# Varying a nanobody against a Thermococcus nucleotidyl transferase domain

The nanobody covers a strand, a neighbouring helix and the loop just beyond it on a polymerase nucleotidyl transferase domain-containing protein from Thermococcus barophilus. No binding experiments stand behind this account: structures and outcomes alike are computed.

Target: MKDYKKIAEEFGREVSKLLGDQLVKVILFGSVARGKERENSDIDVLIIVRDNSWKIQQDVSGIVLKYLIKYGVYISVKVVTEEEFEIMRDMHSSFYHEVFREGIRIA

Starting nanobody: EVQLVESGGGLVQAGGSLRLFCAASGFTLSDYDVAWLRQAPGKRREWVALIYDDGSTSYADSVKDRFTISRDNAKNTVSLQMNSLKPEDTAIYFCARENDGGGFLWGQGTQVTVSS

The predicted pose of the binder on its target:
């Protein structure tokens, strides 16, 4: 049995180390955040950054692949800028409310 | 490949009206919530109007009762009818949808200038 929350927390630390000052926060959401994960669940993660450059996208994709290889776990990542997340809040995005209600900050 | 392209911007006098259009290619607009946003000089982008995939709408308080968002599924377009325009409505207007991988798909924007 994989410990999906522990894997998510490890992922968050690695993202924080790699992205440095560009990272605002990492939030776990979805079934793992609710404690309702099942065998072969994806780990849903939101990464909030200051600027979503090509380098950020490459770095994140690299870590996602690393975790697929290392643990056989797919980390389903959404990357947004701080501005984009604020817009989602203001327009009452269903995604924003899911994260706000159930999300767990992991970095 | 997916794109959004805004059009219909221009110069208009205060009190006037303007209609903006957002055309999508590479995807079906009615499968997504689609928003209009705007960015005035020196300010952050702000949300203006939203049309949900089910056709319901919502508006920022600053434009309520003056602006109307609508969708034409046959043309794969979203439009923004702007009435009773004010100088403070001057901005670059963008249409956008949320991406499955996070963030927004943006158009290049269309300039609206309201003169007093």
């Amino acid at each position: 049995m994989k410990d999906y929350k522990k894997i998510a927390e490890e992922f968050g630390r690695e993202v924080s180390k790699l992205l440095g000052d560009q990272l605002v926060k990492v939030i776990l959401f979805g079934s793992v955040a609710r404690g309702k994960e099942r065998e072969n669940s994806d780990i849903d993660v939101l990464i909030i950054v200051r600027d979503n450059s090509w380098k950020i996208q490459q770095d994140v994709s690299g870590i996602v692949l690393k975790y697929l290889i290392k643990y056989g776990v797919y980390i389903s990542v959404k990357v947004v800028t701080e501005e984009e997340f604020e817009i989602m809040r203001d327009m009452h995005s269903s995604f924003y409310h899911e994260v706000f209600r159930e999300g767990i900050r992991i970095a | 490949e997916v794109q959004l392209v805004e059009s219909g911007g221009g110069l208009v006098q205060a009190g006037g009206s303007l209609r903006l259009f957002c055309a999508a290619s590479g995807f079906t607009l009615s499968d997504y919530d689609v928003a209009w946003l705007r960015q005035a000089p020196g300010k952050r982008r702000e949300w203006v109007a939203l049309i949900y995939d089910d056709g319901s709408t919502s508006y920022a308080d600053s434009v309520k009762d003056r602006f109307t968002i609508s969708r034409d599924n046959a043309k794969n377009t979203v439009s923004l009818q702007m009435n009773s325009l004010k100088p403070e409505d001057t901005a670059i207007y963008f249409c956008a949808r949320e991406n499955d991988g996070g963030g927004f798909l943006w158009g290049q924007g269309t300039q609206v200038t309201v003169s007093s």

Numbering is sequential along each chain, rather than following an antibody scheme. The nanobody's third binding loop, CDR3, runs beside the target strand at Lys78 and Val79 and reaches the helix around Met88. Its framework meets the target's Glu83, Glu86, Ile87, Asp90 and Met91.

Each variant alters the nanobody and is compared with the working design, the best so far.

## p.Phe104Glu

CDR3's Phe104 packs against target Glu84, Ile87, Met88 and Met91, and its backbone hydrogen-bonds to Glu84. Is glutamate here likely to hurt the interaction?

Result: Yes, predicted binding falls sharply, with no reliable pose. A negative charge probably suits neither the greasy patch nor Glu84.

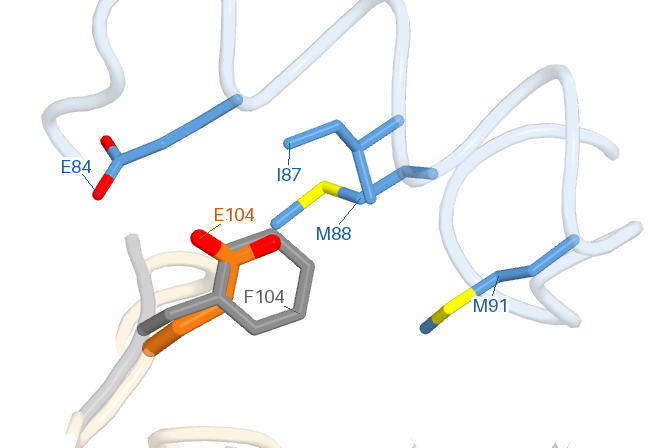
The p.Phe104Glu change overlaid on the earlier pose, with the old side chain gray, the new one orange and target Glu84, Ile87, Met88 and Met91 blue. Dashes in these pictures mark polar contacts in a single prediction; a bond that most other predictions lack is treated as absent in the text.

## p.Gly101Asp and p.Phe104Ala

Gly101 in CDR3 pairs its backbone with target Val79, while Phe104 lies on the helix. Is predicted binding preserved, improved or reduced?

Result: Greatly reduced, with no dependable placement. Alanine probably leaves the patch uncovered, though the aspartate may also contribute.

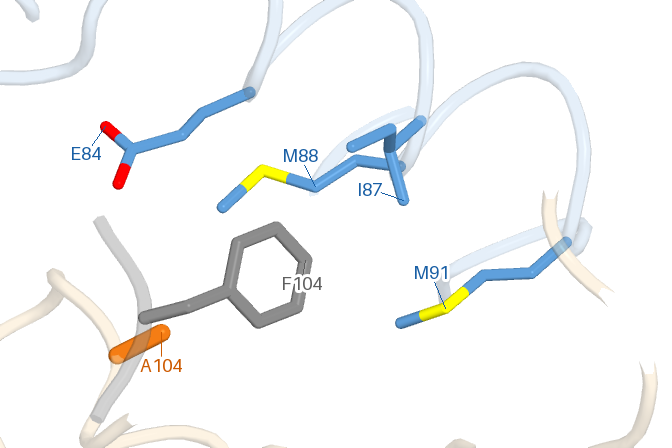
The p.Phe104Ala change overlaid on the earlier pose, near target Glu84, Ile87, Met88 and Met91.

## p.Ala35Leu, p.Tyr52Trp, p.Asp100Phe and p.Gly102Lys

Ala35 (CDR1) and Tyr52 (CDR2) graze target Met91. In CDR3, Asp100 makes a backbone hydrogen bond to target Lys78, and Gly102 skims the strand. Is this variant predicted to bind worse?

Result: Yes, far worse, and its position is uncertain. Every side chain grows, so crowding is plausible.

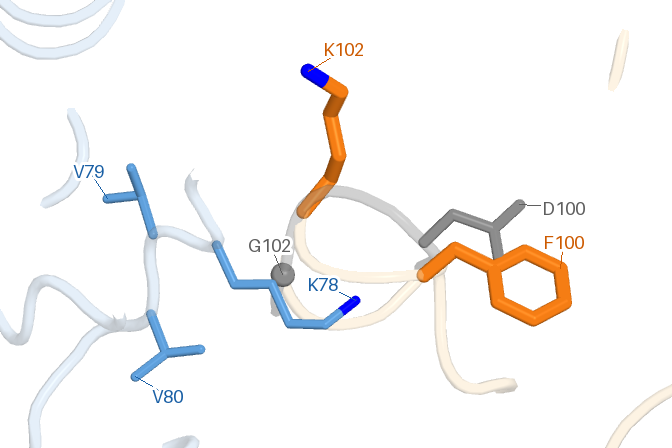
The p.Gly102Lys and p.Asp100Phe changes overlaid on the earlier pose, beside target Lys78, Val79 and Val80.

## p.Gly102Leu

Gly102 only brushes target Lys78, Val79 and Val80. Does leucine bring stronger predicted binding?

Result: No, it weakens. Leucine packs on Lys78, but Gly101 and Gly103 lose their backbone pairing with Val79, and the nanobody's Glu98 loses its hydrogen bond to target Ser93. Glycine may allow a loop shape that larger residues resist.

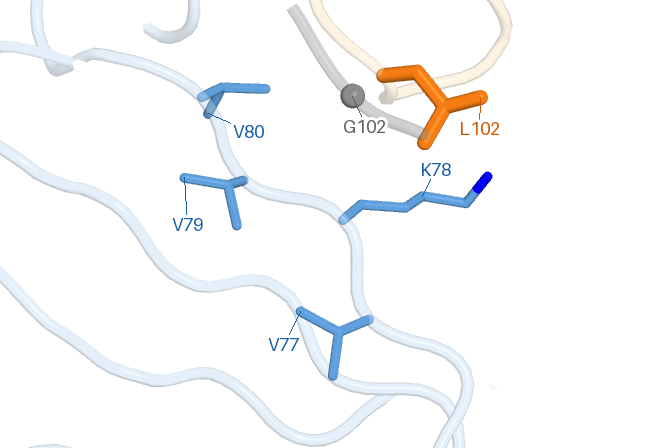
The p.Gly102Leu change beside target Val77, Lys78, Val79 and Val80.

## p.Asp100Ala, p.Gly101Ala, p.Gly103Ala and p.Phe104Leu

The first three positions bond through their backbones to the target strand, and Phe104 covers the helix. Are these changes likely to hurt?

Result: Yes, severely: the prediction finds no convincing pose. Alanine retains the backbone bonding groups, so lost flexibility or the missing aromatic ring may be responsible.

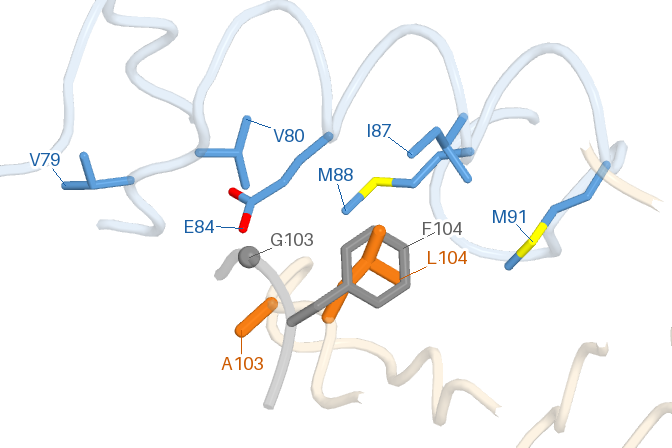
The p.Phe104Leu and p.Gly103Ala changes near target Val79, Glu84, Ile87 and Met88.

## p.Leu50Pro, p.Glu98Leu, p.Asp100Leu and p.Phe104Asn

Leu50 (CDR2) grazes target Met91. Glu98 (CDR3) packs on target Met88 and Met91 and bonds to Ser93, while Asp100 and Phe104 hold the strand and helix. Does predicted binding hold, rise or fall?

Result: It falls steeply, leaving no settled pose. Polar and greasy groups swap in several places, and proline may strain the fold, so no single cause stands out.

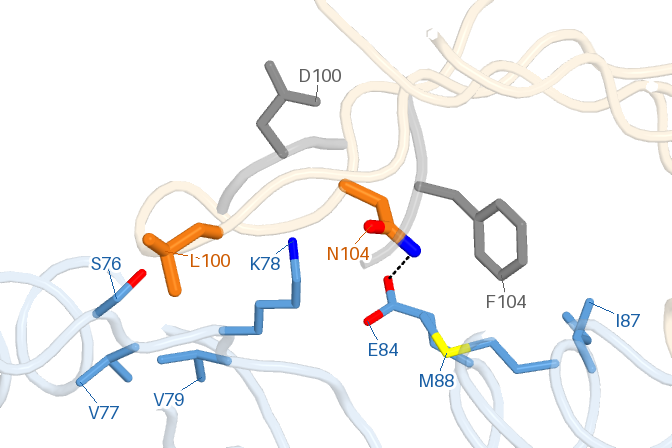
The p.Phe104Asn and p.Asp100Leu changes near target Lys78, Val79, Glu84 and Met88.

## p.Asn99Arg

Asn99 in CDR3 makes only slight contact with target Lys78. Is the arginine variant predicted to bind worse?

Result: No, it does better and becomes the working design. Arginine still only grazes Lys78, and Gly103 loses its backbone bond to Val79, so the contacts do not explain the gain.

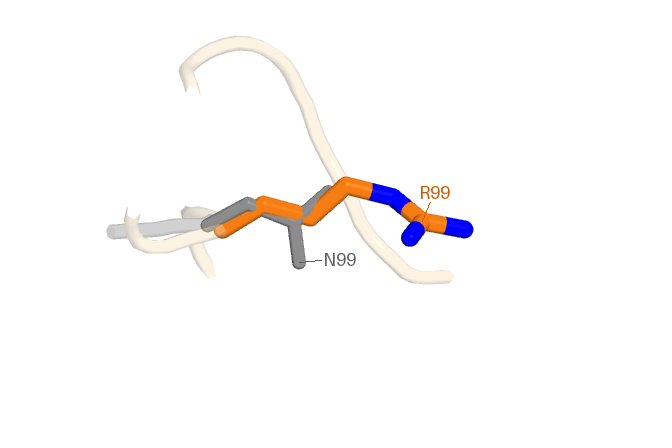
The p.Asn99Arg change, with no target residue close enough to draw.

## p.Asp53Thr

Asp53 in CDR2 has no consistent target contact. Does threonine strengthen predicted binding?

Result: No, it roughly matches the working design, which stays. Threonine also makes no lasting contact, probably explaining the indifference.

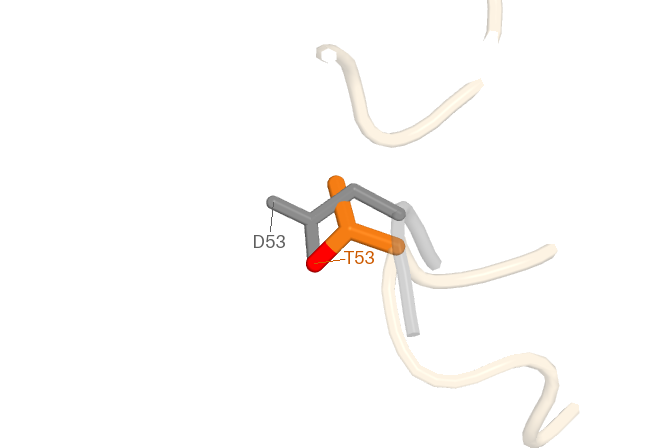
The p.Asp53Thr change, with no target residue within drawing range.

## p.Ser56Asp

Ser56, also in CDR2, likewise lacks a regular partner on the target. Is aspartate likely to hurt?

Result: No, predicted binding stays about the same, and the change is set aside. The new charge finds no steady partner either.

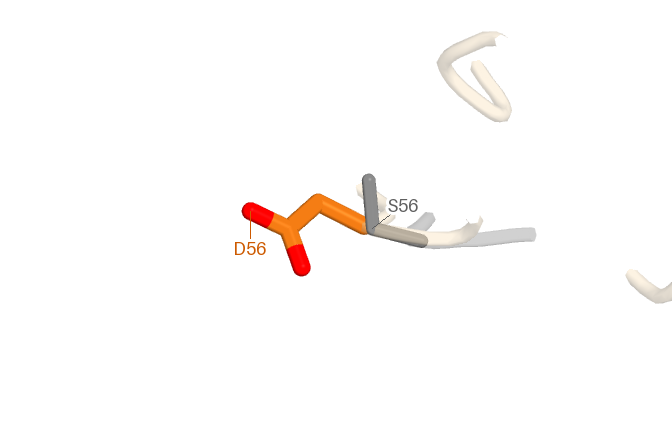
The p.Ser56Asp change, with no target residue near enough to show.

## p.Glu98Phe and p.Phe104His

Glu98 touches target Met88 and bonds to Ser93, and Phe104 rests on the helix. Is predicted binding preserved, improved or reduced?

Result: Much reduced, without a trustworthy pose. Phenylalanine cannot supply glutamate's hydrogen bond, and histidine puts a more polar ring on the patch. Either could matter.

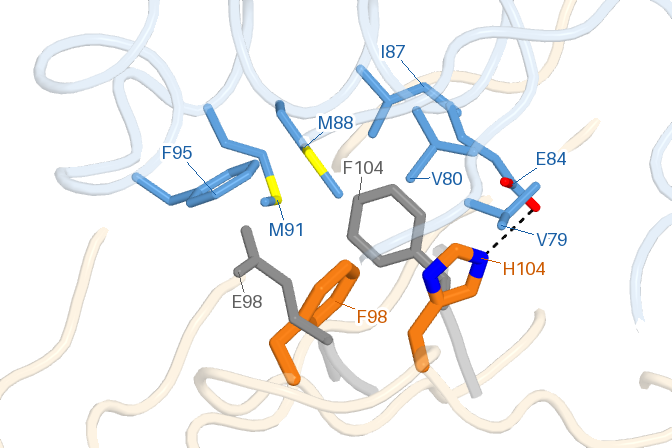
The p.Phe104His and p.Glu98Phe changes near target Glu84, Met88, Met91 and Phe95.

## p.Phe104Tyr

This adds a hydroxyl to the ring covering target Ile87, Met88 and Met91. Is the variant predicted to bind worse?

Result: Yes, it is worse. Tyrosine keeps phenylalanine's contacts, and framework Arg45 gains a salt bridge to target Glu83, but Glu98 loses its hold on Met88 and Ser93. The hydroxyl may disturb the neighbouring packing.

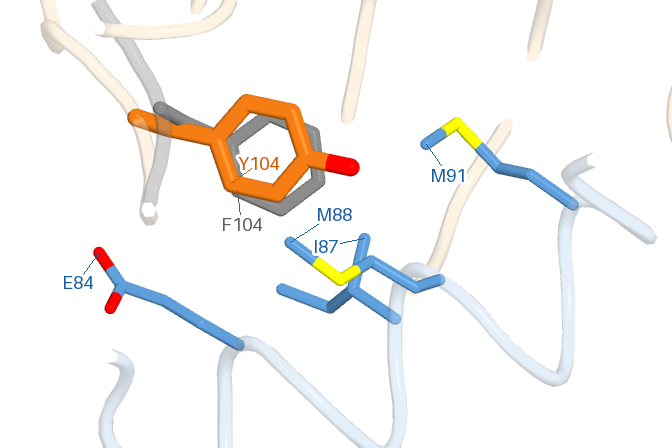
The p.Phe104Tyr change against target Glu84, Ile87, Met88 and Met91.

## p.Ser58Pro, p.Gly102Pro, p.Gly103Leu and p.Phe104Tyr

Ser58 (CDR2) brushes target Met91, the glycines skim the strand, and Phe104 packs on the helix. Do these changes strengthen predicted binding?

Result: No, it weakens greatly, with no clear pose. Tyrosine already does poorly alone, and proline and leucine may further constrain CDR3.

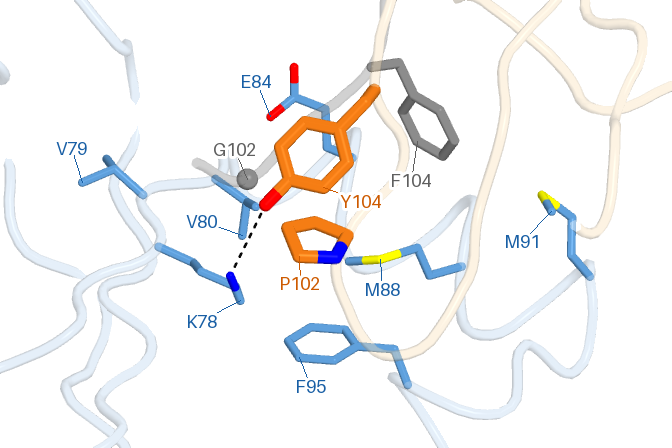
The p.Phe104Tyr and p.Gly102Pro changes near target Lys78, Val79, Glu84 and Met88.

## p.Asp53Thr, p.Ser56Asp, p.Asp100Glu and p.Gly101Ser

The CDR2 pair has no steady contacts, while Asp100 and Gly101 bond through their backbones to target Lys78 and Val79. Is the combination likely to hurt?

Result: No, it is predicted to help, and all four changes enter the working design. Glu100 and Ser101 keep the backbone bonds. The CDR2 changes are neutral individually, which points toward the CDR3 pair, though the contacts reveal no cause.

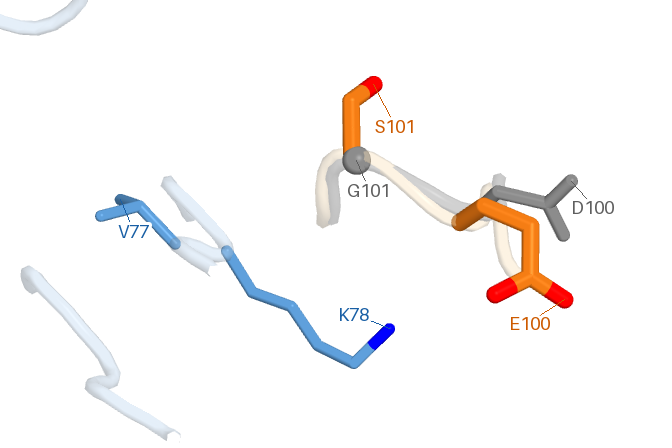
The p.Gly101Ser and p.Asp100Glu changes beside target Val77 and Lys78.

## p.Asp33Ser and p.Gly103Asp

Asp33 (CDR1) grazes target Ser94, and Gly103 lies lightly against target Val79, Val80, Glu84 and Met88. Does predicted binding hold, rise or fall?

Result: It falls a long way, and no credible pose emerges. Aspartate may crowd this spot or repel Glu84, but neither change is tested alone.

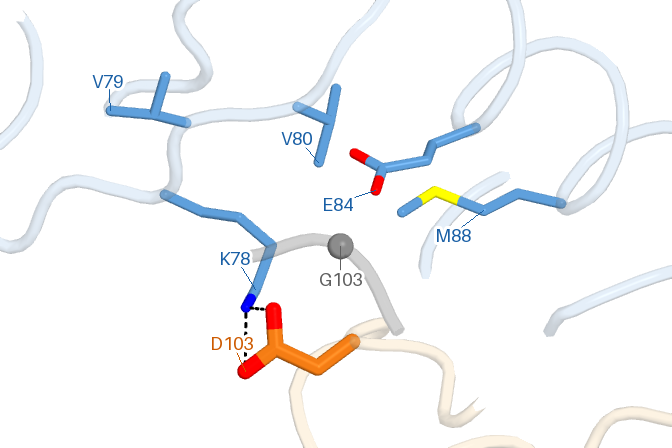
The p.Gly103Asp change near target Val79, Val80, Glu84 and Met88.

## p.Ser58Gly and p.Arg99Lys

Ser58 brushes target Met91, and Arg99 brushes target Asn52 and Lys78. Is this variant predicted to bind worse?

Result: No, it is better, and both changes carry forward. Gly58 has no steady contact and Lys99 merely grazes Lys78, leaving the gain unexplained. In this new working design, Glu100 also forms a salt bridge with Lys78.

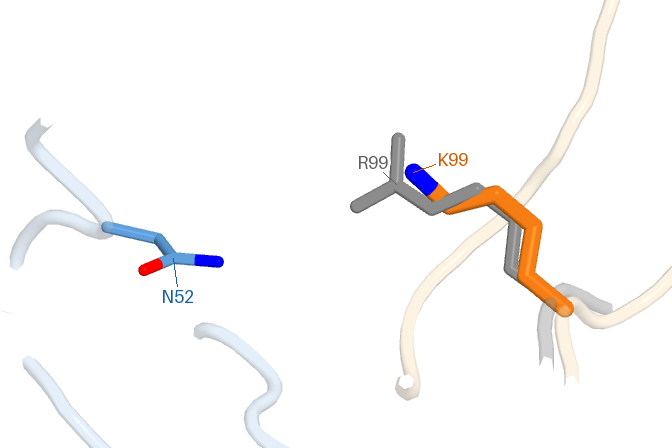
The p.Arg99Lys change near target Asn52.

## p.Thr53Asp, p.Lys99Asn, p.Glu100Asp and p.Ser101Gly

These restore starting residues. Thr53 has no steady contact, Lys99 grazes target Lys78, Glu100 bonds and salt-bridges to it, and Ser101 pairs with target Val79. Does reverting strengthen predicted binding?

Result: No, it weakens markedly. The backbone bonds survive and framework Trp106 gains packing on target Ile87, but the salt bridge disappears. Aspartate's shorter reach and the lost charge at 99 may both contribute.

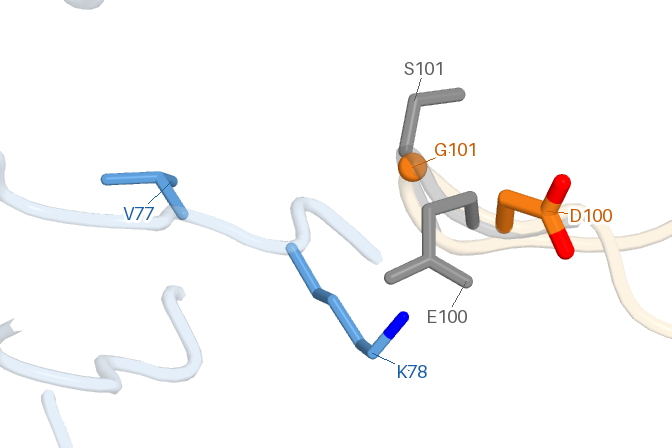
The p.Ser101Gly and p.Glu100Asp changes beside target Val77 and Lys78.

## p.Phe104Tyr with Lys99, Glu100 and Ser101

In the updated loop, Phe104 still packs on target Glu84, Ile87, Met88 and Met91. Is tyrosine likely to hurt here?

Result: Yes, predicted binding drops heavily. The ring keeps its contacts, but Glu98 loses its packing on both methionines, and the nanobody's Tyr52 loses a hydrogen bond to the backbone of target His92. Again, the hydroxyl seems to unsettle other contacts.

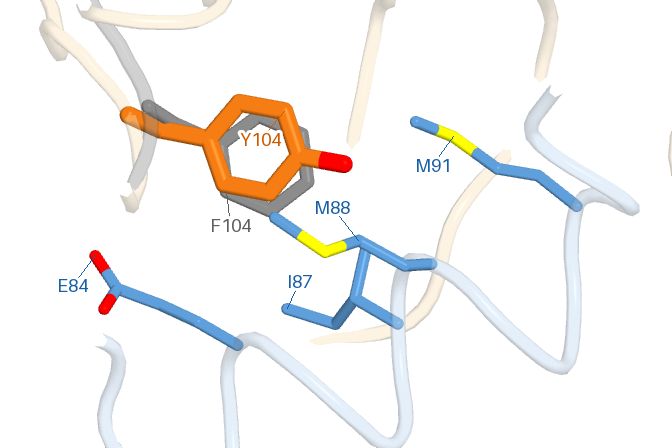
The p.Phe104Tyr change beside target Glu84, Ile87, Met88 and Met91.

## p.Asp33His, p.Glu98Arg, p.Glu100Gln and p.Gly103Leu

Asp33 grazes target Ser94, Glu98 holds the methionines and Ser93, Glu100 engages Lys78, and Gly103 skims strand and helix. Is predicted binding preserved, improved or reduced?

Result: Strongly reduced, with no reliable pose. Glutamine cannot form the salt bridge, arginine reverses a charge and leucine adds bulk, so the cause may be shared.

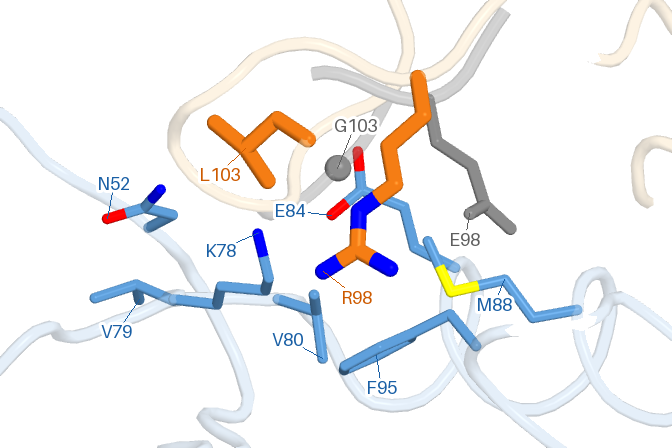
The p.Glu98Arg and p.Gly103Leu changes overlaid on the earlier pose, near target Val79, Glu84, Met88 and Phe95.

## What this target wants

The best design carries p.Asp53Thr, p.Ser56Asp, p.Ser58Gly, p.Asn99Lys, p.Asp100Glu and p.Gly101Ser. It is predicted to bind far better than the start, with a confidently modelled interface.

Final nanobody: EVQLVESGGGLVQAGGSLRLFCAASGFTLSDYDVAWLRQAPGKRREWVALIYTDGDTGYADSVKDRFTISRDNAKNTVSLQMNSLKPEDTAIYFCAREKESGGFLWGQGTQVTVSS

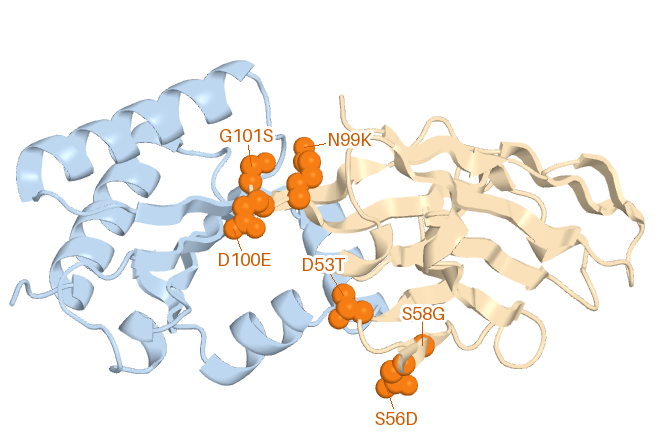
The final complex, with the target pale blue, the nanobody pale orange and side chains that differ from the start as orange spheres.

The predictions favor phenylalanine at nanobody position 104, covering target Ile87, Met88 and Met91, with Glu98 packing alongside and bonding to target Ser93. Along the strand, they favor a positive residue at 99, glutamate at 100 to reach target Lys78, and a small residue at 101 pairing with target Val79. The gains at 100 and 101 are never separated.

Around this core, the nanobody's Leu37 packs on target Ile87, Trp47 covers Asp90 and Met91, Arg44 pairs with Glu86, and Tyr52 bonds to the backbone of His92. None of these is varied alone. Positions 53 and 56 tolerate the polar changes tried.

The predictions argue against charge or even an added hydroxyl at 104, and against bulk at 102. Keeping Glu98 and Gly103 also looks prudent, although that evidence comes only from combined changes.